The binder covers a patch of its target where a helix runs through a short loop into a strand, with a second strand and helix close by. The target is a DUF302 domain-containing protein from Bacillota, and the binder is an antibody Fv. No measurement supports the structures or binding outcomes described here; all are computed predictions.

Target sequence: MFDYTVTSQKSFQEAIDSLKEALISIKFGVLWELDVPGKLQEKGVQYKRNFRILEVCNPQKAKEALEADIRVGYFLPCKIVVYVKDDITQIGTIRPTTMIQMFNNTALHSFAHEVEQELIKAIDMAK

Starting design: VH: EVQLVESGGGLVQPGGSLRLSCAASGFDVSDYPMHWVRQAPGKGLEWVASISPFFGTTSYADSVKGRFTISADTSKNTAYLQMNSLRAEDTAVYYCARDLVFGTYSYYWLEYWGQGTLVTVSS VL: DIQMTQSPSSLSASVGDRVTITCRASQSIKFALAWYQQKPGKAPKLLIYSSKHLESGVPSRFSGSRSGTDFTLTISSLQPEDFATYYCQQGYGGRITFGQGTKVEIK

Predicted structure:
Amino acid sequence: MFDYTVTSQKSFQEAIDSLKEALISIKFGVLWELDVPGKLQEKGVQYKRNFRILEVCNPQKAKEALEADIRVGYFLPCKIVVYVKDDITQIGTIRPTTMIQMFNNTALHSFAHEVEQELIKAIDMAK
Amino acid sequence: EVQLVESGGGLVQPGGSLRLSCAASGFDVSDYPMHWVRQAPGKGLEWVASISPFFGTTSYADSVKGRFTISADTSKNTAYLQMNSLRAEDTAVYYCARDLVFGTYSYYWLEYWGQGTLVTVSS
Amino acid sequence: DIQMTQSPSSLSASVGDRVTITCRASQSIKFALAWYQQKPGKAPKLLIYSSKHLESGVPSRFSGSRSGTDFTLTISSLQPEDFATYYCQQGYGGRITFGQGTKVEIK
Repeated sequence: MFDYTVTSQKSFQEAIDSLKEALISIKFGVLWELDVPGKLQEKGVQYKRNFRILEVCNPQKAKEALEADIRVGYFLPCKIVVYVKDDITQIGTIRPTTMIQMFNNTALHSFAHEVEQELIKAIDMAK
Repeated sequence: EVQLVESGGGLVQPGGSLRLSCAASGFDVSDYPMHWVRQAPGKGLEWVASISPFFGTTSYADSVKGRFTISADTSKNTAYLQMNSLRAEDTAVYYCARDLVFGTYSYYWLEYWGQGTLVTVSS
Repeated sequence: DIQMTQSPSSLSASVGDRVTITCRASQSIKFALAWYQQKPGKAPKLLIYSSKHLESGVPSRFSGSRSGTDFTLTISSLQPEDFATYYCQQGYGGRITFGQGTKVEIK
């Protein structure tokens, strides 16, 4: 499965706040956040869909992954997105287990699974 | 095991300077915001300064802005508080603390604390 | 800066009592509130972060809640080791403010 995406009864901003709280509870940092429509409008491009990108990290896990295969840096940090589709809030991420298949490096499999479970846990807590 | 050990406190005359050190072990100071909090004798807790080394940002309480400088040296895994133009009201136990969350400057919780170092400013 | 109004400033209670301490923020801080315990001569200890999440190793008799800008620390059954001073702390927007503290004393 390419992604893990869930629906939420929360509003767009409530879902983002809940996601940040969930990430903090499992001690993941939010390194960077992009308000997509806000940024596009700043550049003179009209785009109205509520869409937020969060880059999230656990530094010890990032170090372990890079030491196992430096090319993991092409996908770090992990991203979680929140957007509204048909008036329903969505929270999702690409699965780390799918991303590491591109490397043909079996040393990454258990690590990718562990990270994926943590991201799923945070998303499930936030929905 | 996370540990924080403050040092550099002591007796200093008004107008003097001191540099406090917070030696960290069990984590890299570059990964987490670091904080200084002080407590005057018999009083409550007062935030002094914060540094988020990942973003390179600092913030200061108004009472110390312009006189105090927070910094971190990743090669020594140590945070510092440079205190200049000291006043009697700066007399306090100074605690260093590590934040709960990696890489943020938007939300702060002080998860680990040192035991504190006493600064006494008097003539 | 965001002001944190903590009440009461002190209270007396007996072992086994339910104790409630409140903290009000002067503006929204969302979930960015922590509770600390401090015993005389010791550093503060984190009890609760993000308004309601219990720090590892903290007894389950401690709990936190939020209603808007009003925050509550509850000790469900006070124990002898819980006699201490408690502080709330906001950490929203890269700045920190503490409440003035609540001293919990044996009755």

Binder residues carry the prefix H: or L: for the heavy or light chain, and target residues carry none. Numbering is sequential along each chain.

In the starting design, the light chain lies along the helix bearing D17, K20, E21, I24 and S25. CDR-H3 reaches I24, the loop residue K27 and a largely nonpolar patch formed by L31, C57 and P59, while CDR-H2 rests on L31. Each mutant is compared with its parent, the best design up to that point.

## Mutant 1, L:S50K

L:S50K replaces a small CDR-L2 serine, which only grazes E21 and I24, with a long, positively charged side chain. Under this mutation, the interface is predicted to become weaker, and the parent is kept. The mutant yields no reliable pose, so its contacts cannot be assigned. Lysine may be too large for this spot, despite the opposite charge of E21 nearby.

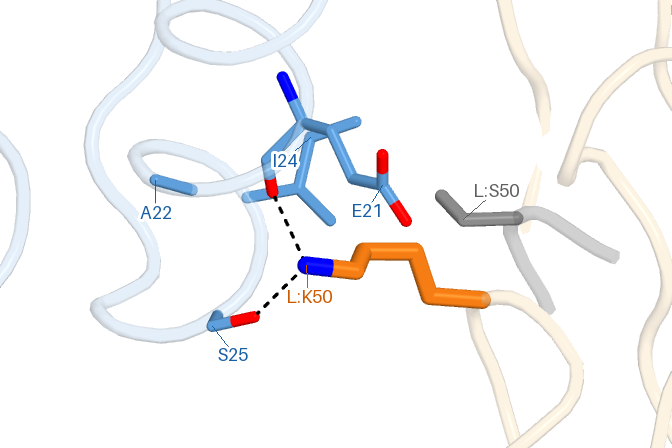
L:S50K beside E21, A22, I24 and S25, with the old side chain in gray, the new one in orange and target residues in blue. Each close-up shows one of several predicted models, with close polar atoms joined by dashes; the text goes by what most predictions agree on, which may be fewer bonds.

## Mutant 2, H:S106E

H:S106E adds a negative charge in CDR-H3, where the serine makes no stable contact with the target. Here the mutation raises predicted binding, and the mutant becomes the parent. The glutamate forms a salt bridge with K20. That pairing probably outweighs both the like charge of nearby E33 and the loss of a hydrogen bond from L:Y49 to the S25 backbone.

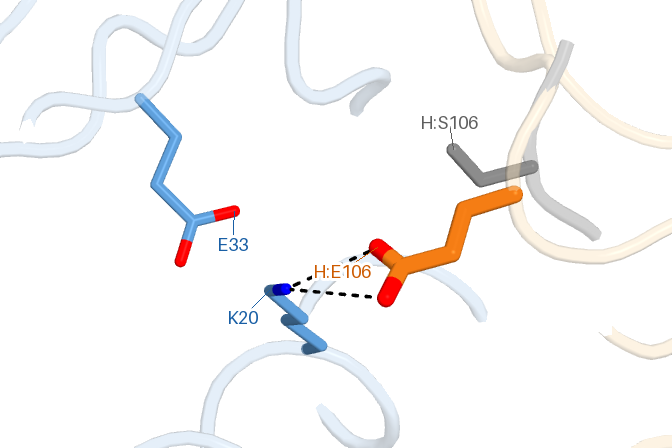
H:S106E with target residues K20 and E33.

## Mutant 3, H:D31F

H:D31F puts an aromatic ring in place of a CDR-H1 aspartate that has no lasting partner on the target. Assessed against the target, this variant shows a gain in computed affinity and is carried forward. The phenylalanine makes no consistent contact in this model either, so the contacts leave the gain unexplained.

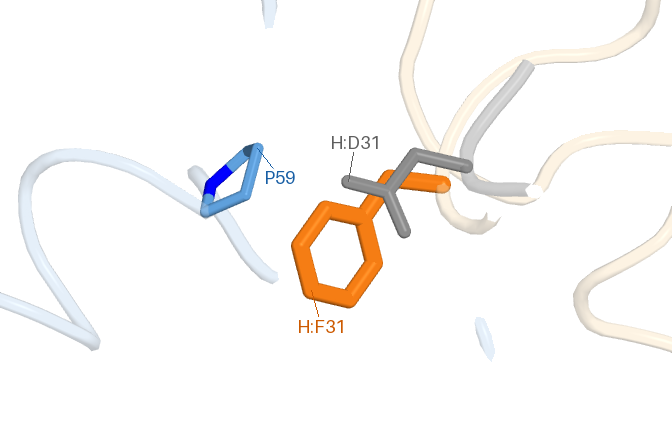
H:D31F with target residue P59.

## Mutant 4, H:F31K

H:F31K exchanges that same phenylalanine, which has no firm hold on the target, for lysine. With this mutation, the interface is expected to weaken, and phenylalanine stays. The lysine finds no stable partner, and L:H53 stops packing against E21. Both charged residues tried here fare worse than phenylalanine, which suggests a preference for a nonpolar side chain, although no direct contact accounts for it.

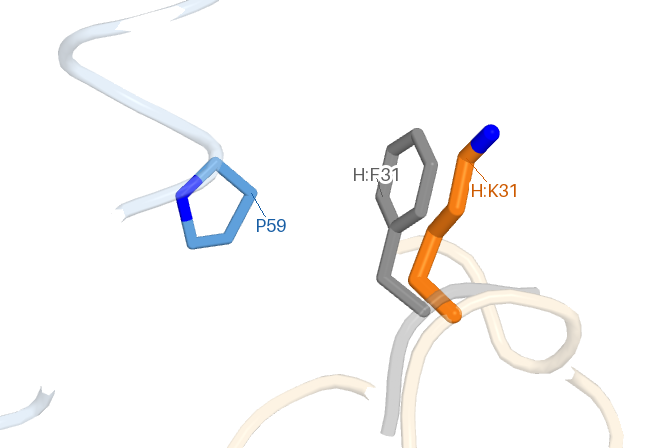
H:F31K with target residue P59.

## Mutant 5, L:K30D

L:K30D reverses the charge of a CDR-L1 lysine that lies against D17 and forms a salt bridge with it. Here the mutation lowers modelled binding, and the parent stands. The aspartate no longer engages the target.

Heavy-chain contacts also change. H:F31 meets P59, H:T104 gains a backbone hydrogen bond with V30, H:V101 moves from I24 to K27, and H:F54 leaves L31. The likeliest cause of the decline is the replacement of a complementary charge near D17 with a like one.

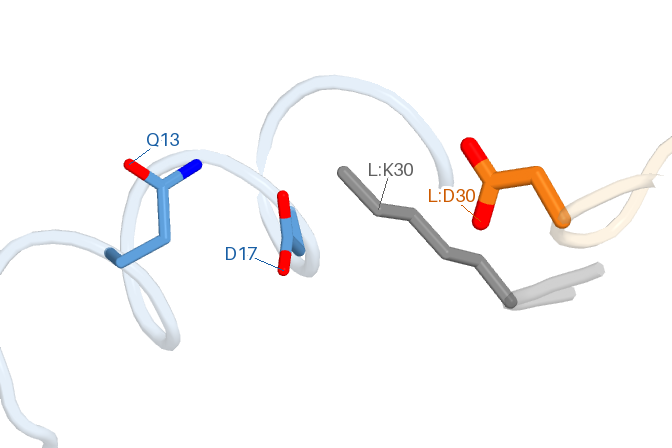
L:K30D with target residues Q13 and D17.

## Mutant 6, H:F102A

H:F102A removes a CDR-H3 ring that rests on L31, C57 and P59. The variant shows a predicted gain in affinity and becomes the parent. Alanine keeps the contact with P59, which H:F31 now also touches, while L:H53 loses its packing against S25. The smaller side chain may let the neighboring loops settle more comfortably around P59. A residue can thus make extensive contact without being the best fit for its position.

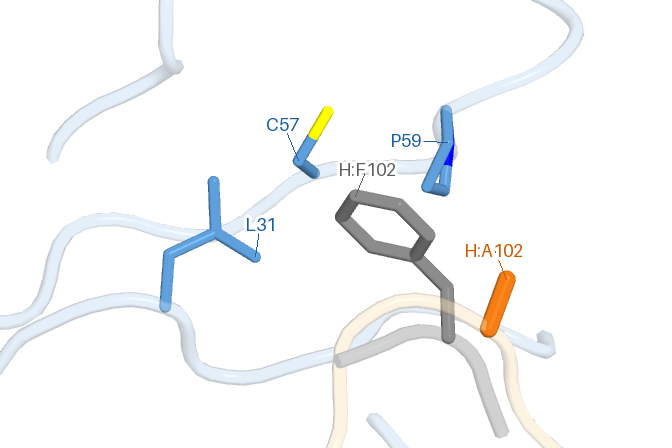
H:F102A with target residues L31, C57 and P59.

## Mutant 7, H:T104D

H:T104D substitutes aspartate for a CDR-H3 threonine that has no stable target contact in the parent. Under this mutation, the modelled interface becomes stronger, and the change is retained. The aspartate sits against G29 and hydrogen-bonds to the V30 backbone.

Its neighbor H:Y105 also engages, packing against V30, pairing with it backbone to backbone and hydrogen-bonding to E33. The gain probably comes from anchoring this stretch of the loop along the target strand, where a carboxylate is a suitable acceptor for a backbone NH.

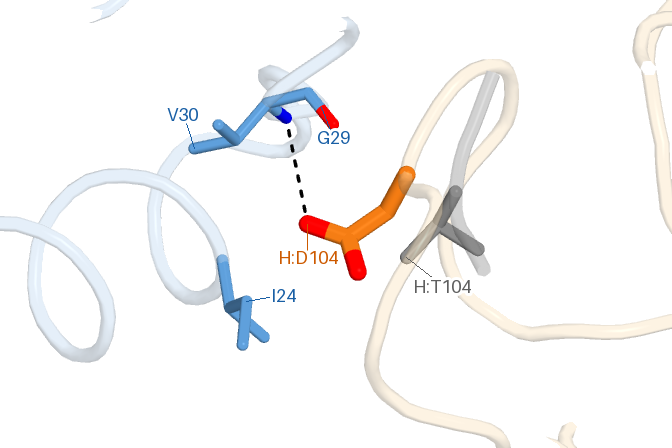
H:T104D with target residues I24, G29 and V30.

## Mutant 8, H:G103M

H:G103M adds a flexible nonpolar side chain at a CDR-H3 glycine that only brushes G29, V30, L31 and P59. Here predicted binding holds about steady, and the parent is kept. Methionine lies against L31, C57 and P59, but H:F54 loses its contact with P59. The new packing may simply offset what it displaces.

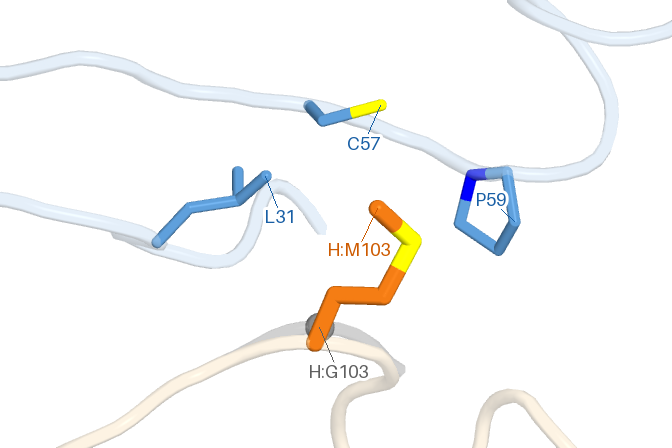
H:G103M with target residues L31, C57 and P59.

## Mutant 9, H:Y107F

H:Y107F removes the hydroxyl from a CDR-H3 tyrosine that leans on I24. The variant shows essentially no change in computed affinity, so tyrosine remains. Phenylalanine preserves the I24 contact and also touches K20. The ring appears to do the work at this position, with little contribution from the hydroxyl.

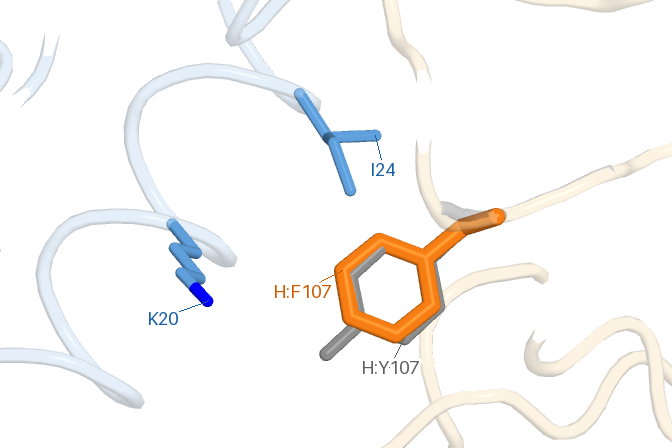
H:Y107F with target residues K20 and I24.

## Mutant 10, L:S50Y

L:S50Y places a large aromatic side chain at the CDR-L2 serine that lightly touches E21 and I24. Under this mutation, the interface is predicted to become much weaker, and the mutant is dropped. The tyrosine packs against both residues, but the binder shifts on the target.

H:F54 loses P59, H:F55 loses L31 and H:V101 loses I24. New contacts, from H:Y32 to P59, H:Y105 to I24 and L:Y49 to the S25 backbone, apparently do not compensate. Together with the lysine mutant, this suggests that there is room for only a small residue against the helix here.

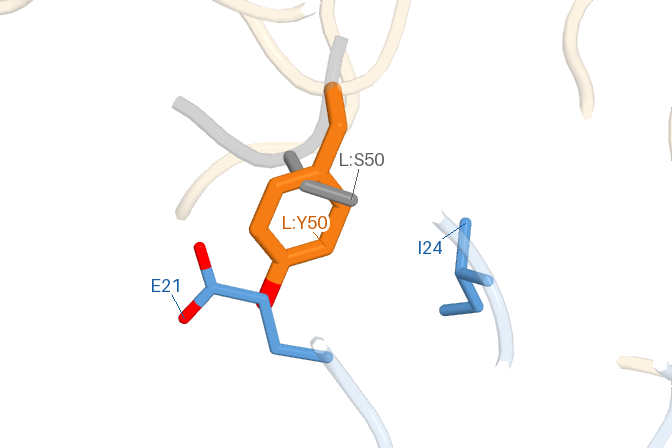
L:S50Y with target residues E21 and I24.

## Mutant 11, H:Y105F

H:Y105F takes the hydroxyl from the CDR-H3 tyrosine that hydrogen-bonds to E33 and holds V30 through packing and a backbone hydrogen bond. Here the mutation lowers predicted binding, and the parent is unchanged. Phenylalanine only skims V30 and L31, the hydrogen bonds are gone, and H:V101 loses contact with K27. Unlike the hydroxyl of H:Y107, this one has a partner on the target, and that bond probably keeps both ring and backbone in place.

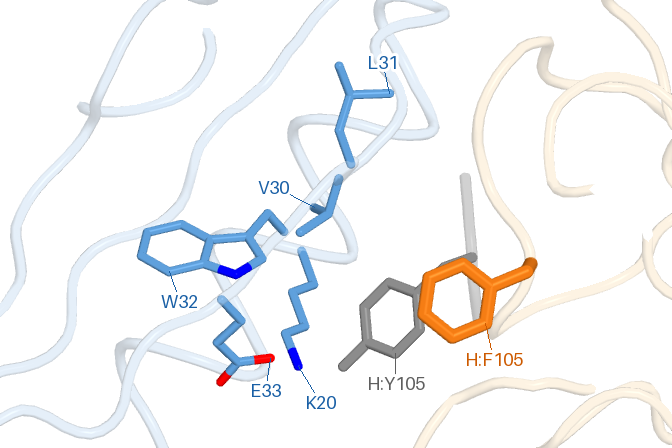
H:Y105F with target residues K20, V30, L31, W32 and E33.

## Mutant 12, H:A102P

H:A102P introduces proline at the CDR-H3 alanine that contacts P59. The variant shows a large loss in predicted affinity, and alanine is kept. Proline touches G29 as well as P59, while H:F54 comes away from P59. These modest changes do not explain the size of the loss. Proline restricts the backbone and lacks an amide hydrogen, so it may strain a loop shape that alanine permits.

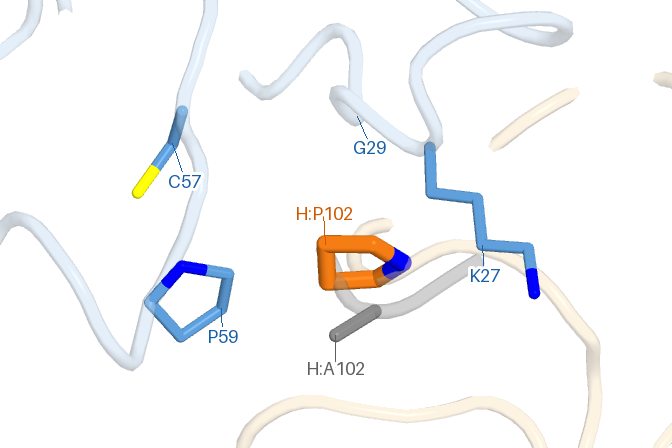
H:A102P with target residues K27, G29, C57 and P59.

## Mutant 13, H:G103F

H:G103F places an aromatic ring at the CDR-H3 glycine that lies loosely over G29, V30, L31 and P59. With this mutation, the computed interface becomes weaker, and glycine stays. Like methionine, phenylalanine covers L31, C57 and P59 while H:F54 loses P59. In addition, H:D104 loses its contact with G29 and its hydrogen bond to V30. The rigid ring probably disturbs the strand anchor, whereas flexible methionine can fit around it.

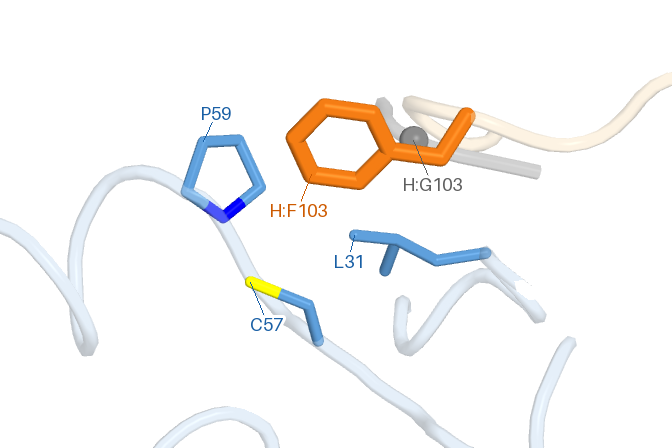
H:G103F with target residues L31, C57 and P59.

## Mutant 14, H:V101W

H:V101W enlarges a CDR-H3 valine that sits against I24 and K27. Here the mutation sharply lowers predicted binding and is not adopted. The tryptophan lies over G29, V30 and L31 instead, H:D104 loses its hold on G29 and V30, and H:F54 leaves P59. Meanwhile H:Y32 reaches P59, and L:Y49 contacts K27 and the S25 backbone. The indole seems too large for the valine's place and appears to compete with H:D104 for the strand.

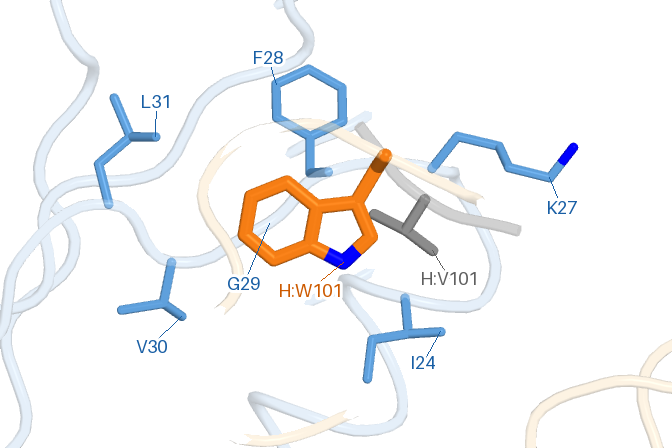
H:V101W with target residues I24, K27, F28, G29, V30 and L31.

## Final design

The best design overall is mutant 7, which carries H:D31F/H:F102A/H:T104D/H:S106E and an unchanged light chain. It is predicted to bind far better than the starting design, and its interface is modelled with confidence.

Final sequence: VH: EVQLVESGGGLVQPGGSLRLSCAASGFDVSFYPMHWVRQAPGKGLEWVASISPFFGTTSYADSVKGRFTISADTSKNTAYLQMNSLRAEDTAVYYCARDLVAGDYEYYWLEYWGQGTLVTVSS VL: DIQMTQSPSSLSASVGDRVTITCRASQSIKFALAWYQQKPGKAPKLLIYSSKHLESGVPSRFSGSRSGTDFTLTISSLQPEDFATYYCQQGYGGRITFGQGTKVEIK

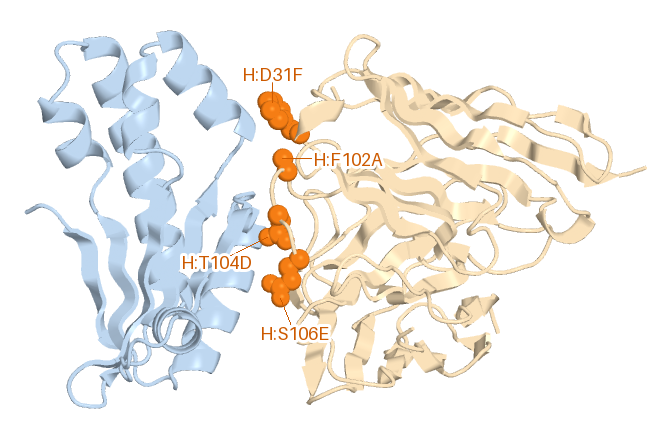
The final complex, with the target in pale blue, the binder in pale orange and the side chains that differ from the start as orange spheres.

## What the predictions favor

Along the target strand, the predictions favor precise hydrogen bonding. An aspartate at H:104 engages the V30 backbone, and a tyrosine at H:105 pairs with V30 while its hydroxyl reaches E33.

Along the helix, they favor complementary charges around a nonpolar center. H:E106 pairs with K20, L:K30 with D17 and L:K52 with E21, which also hydrogen-bonds to L:H53. I24 is surrounded by H:V101 and the rings of H:Y107, H:W109, L:F31 and L:Y49, and phenylalanine serves about as well as tyrosine at H:107. H:L100 and H:V101 rest on K27 in the adjoining loop.

Around L31 and P59, the favored arrangement draws its aromatic rings from CDR-H1 and CDR-H2. H:F31 covers P59 and Q60, H:F54 covers L31 and P59, and H:F55 covers L31. CDR-H3 can stay small here, with alanine at H:102 and glycine at H:103, where methionine brings no clear benefit.

The predictions disfavor large residues at L:50, tryptophan at H:101, proline at H:102 and phenylalanine at H:102, H:103 or H:105, along with aspartate at L:30 and either aspartate or lysine at H:31. Added packing is not expected to help when it shifts the binder or pulls CDR-H3 off the target strand.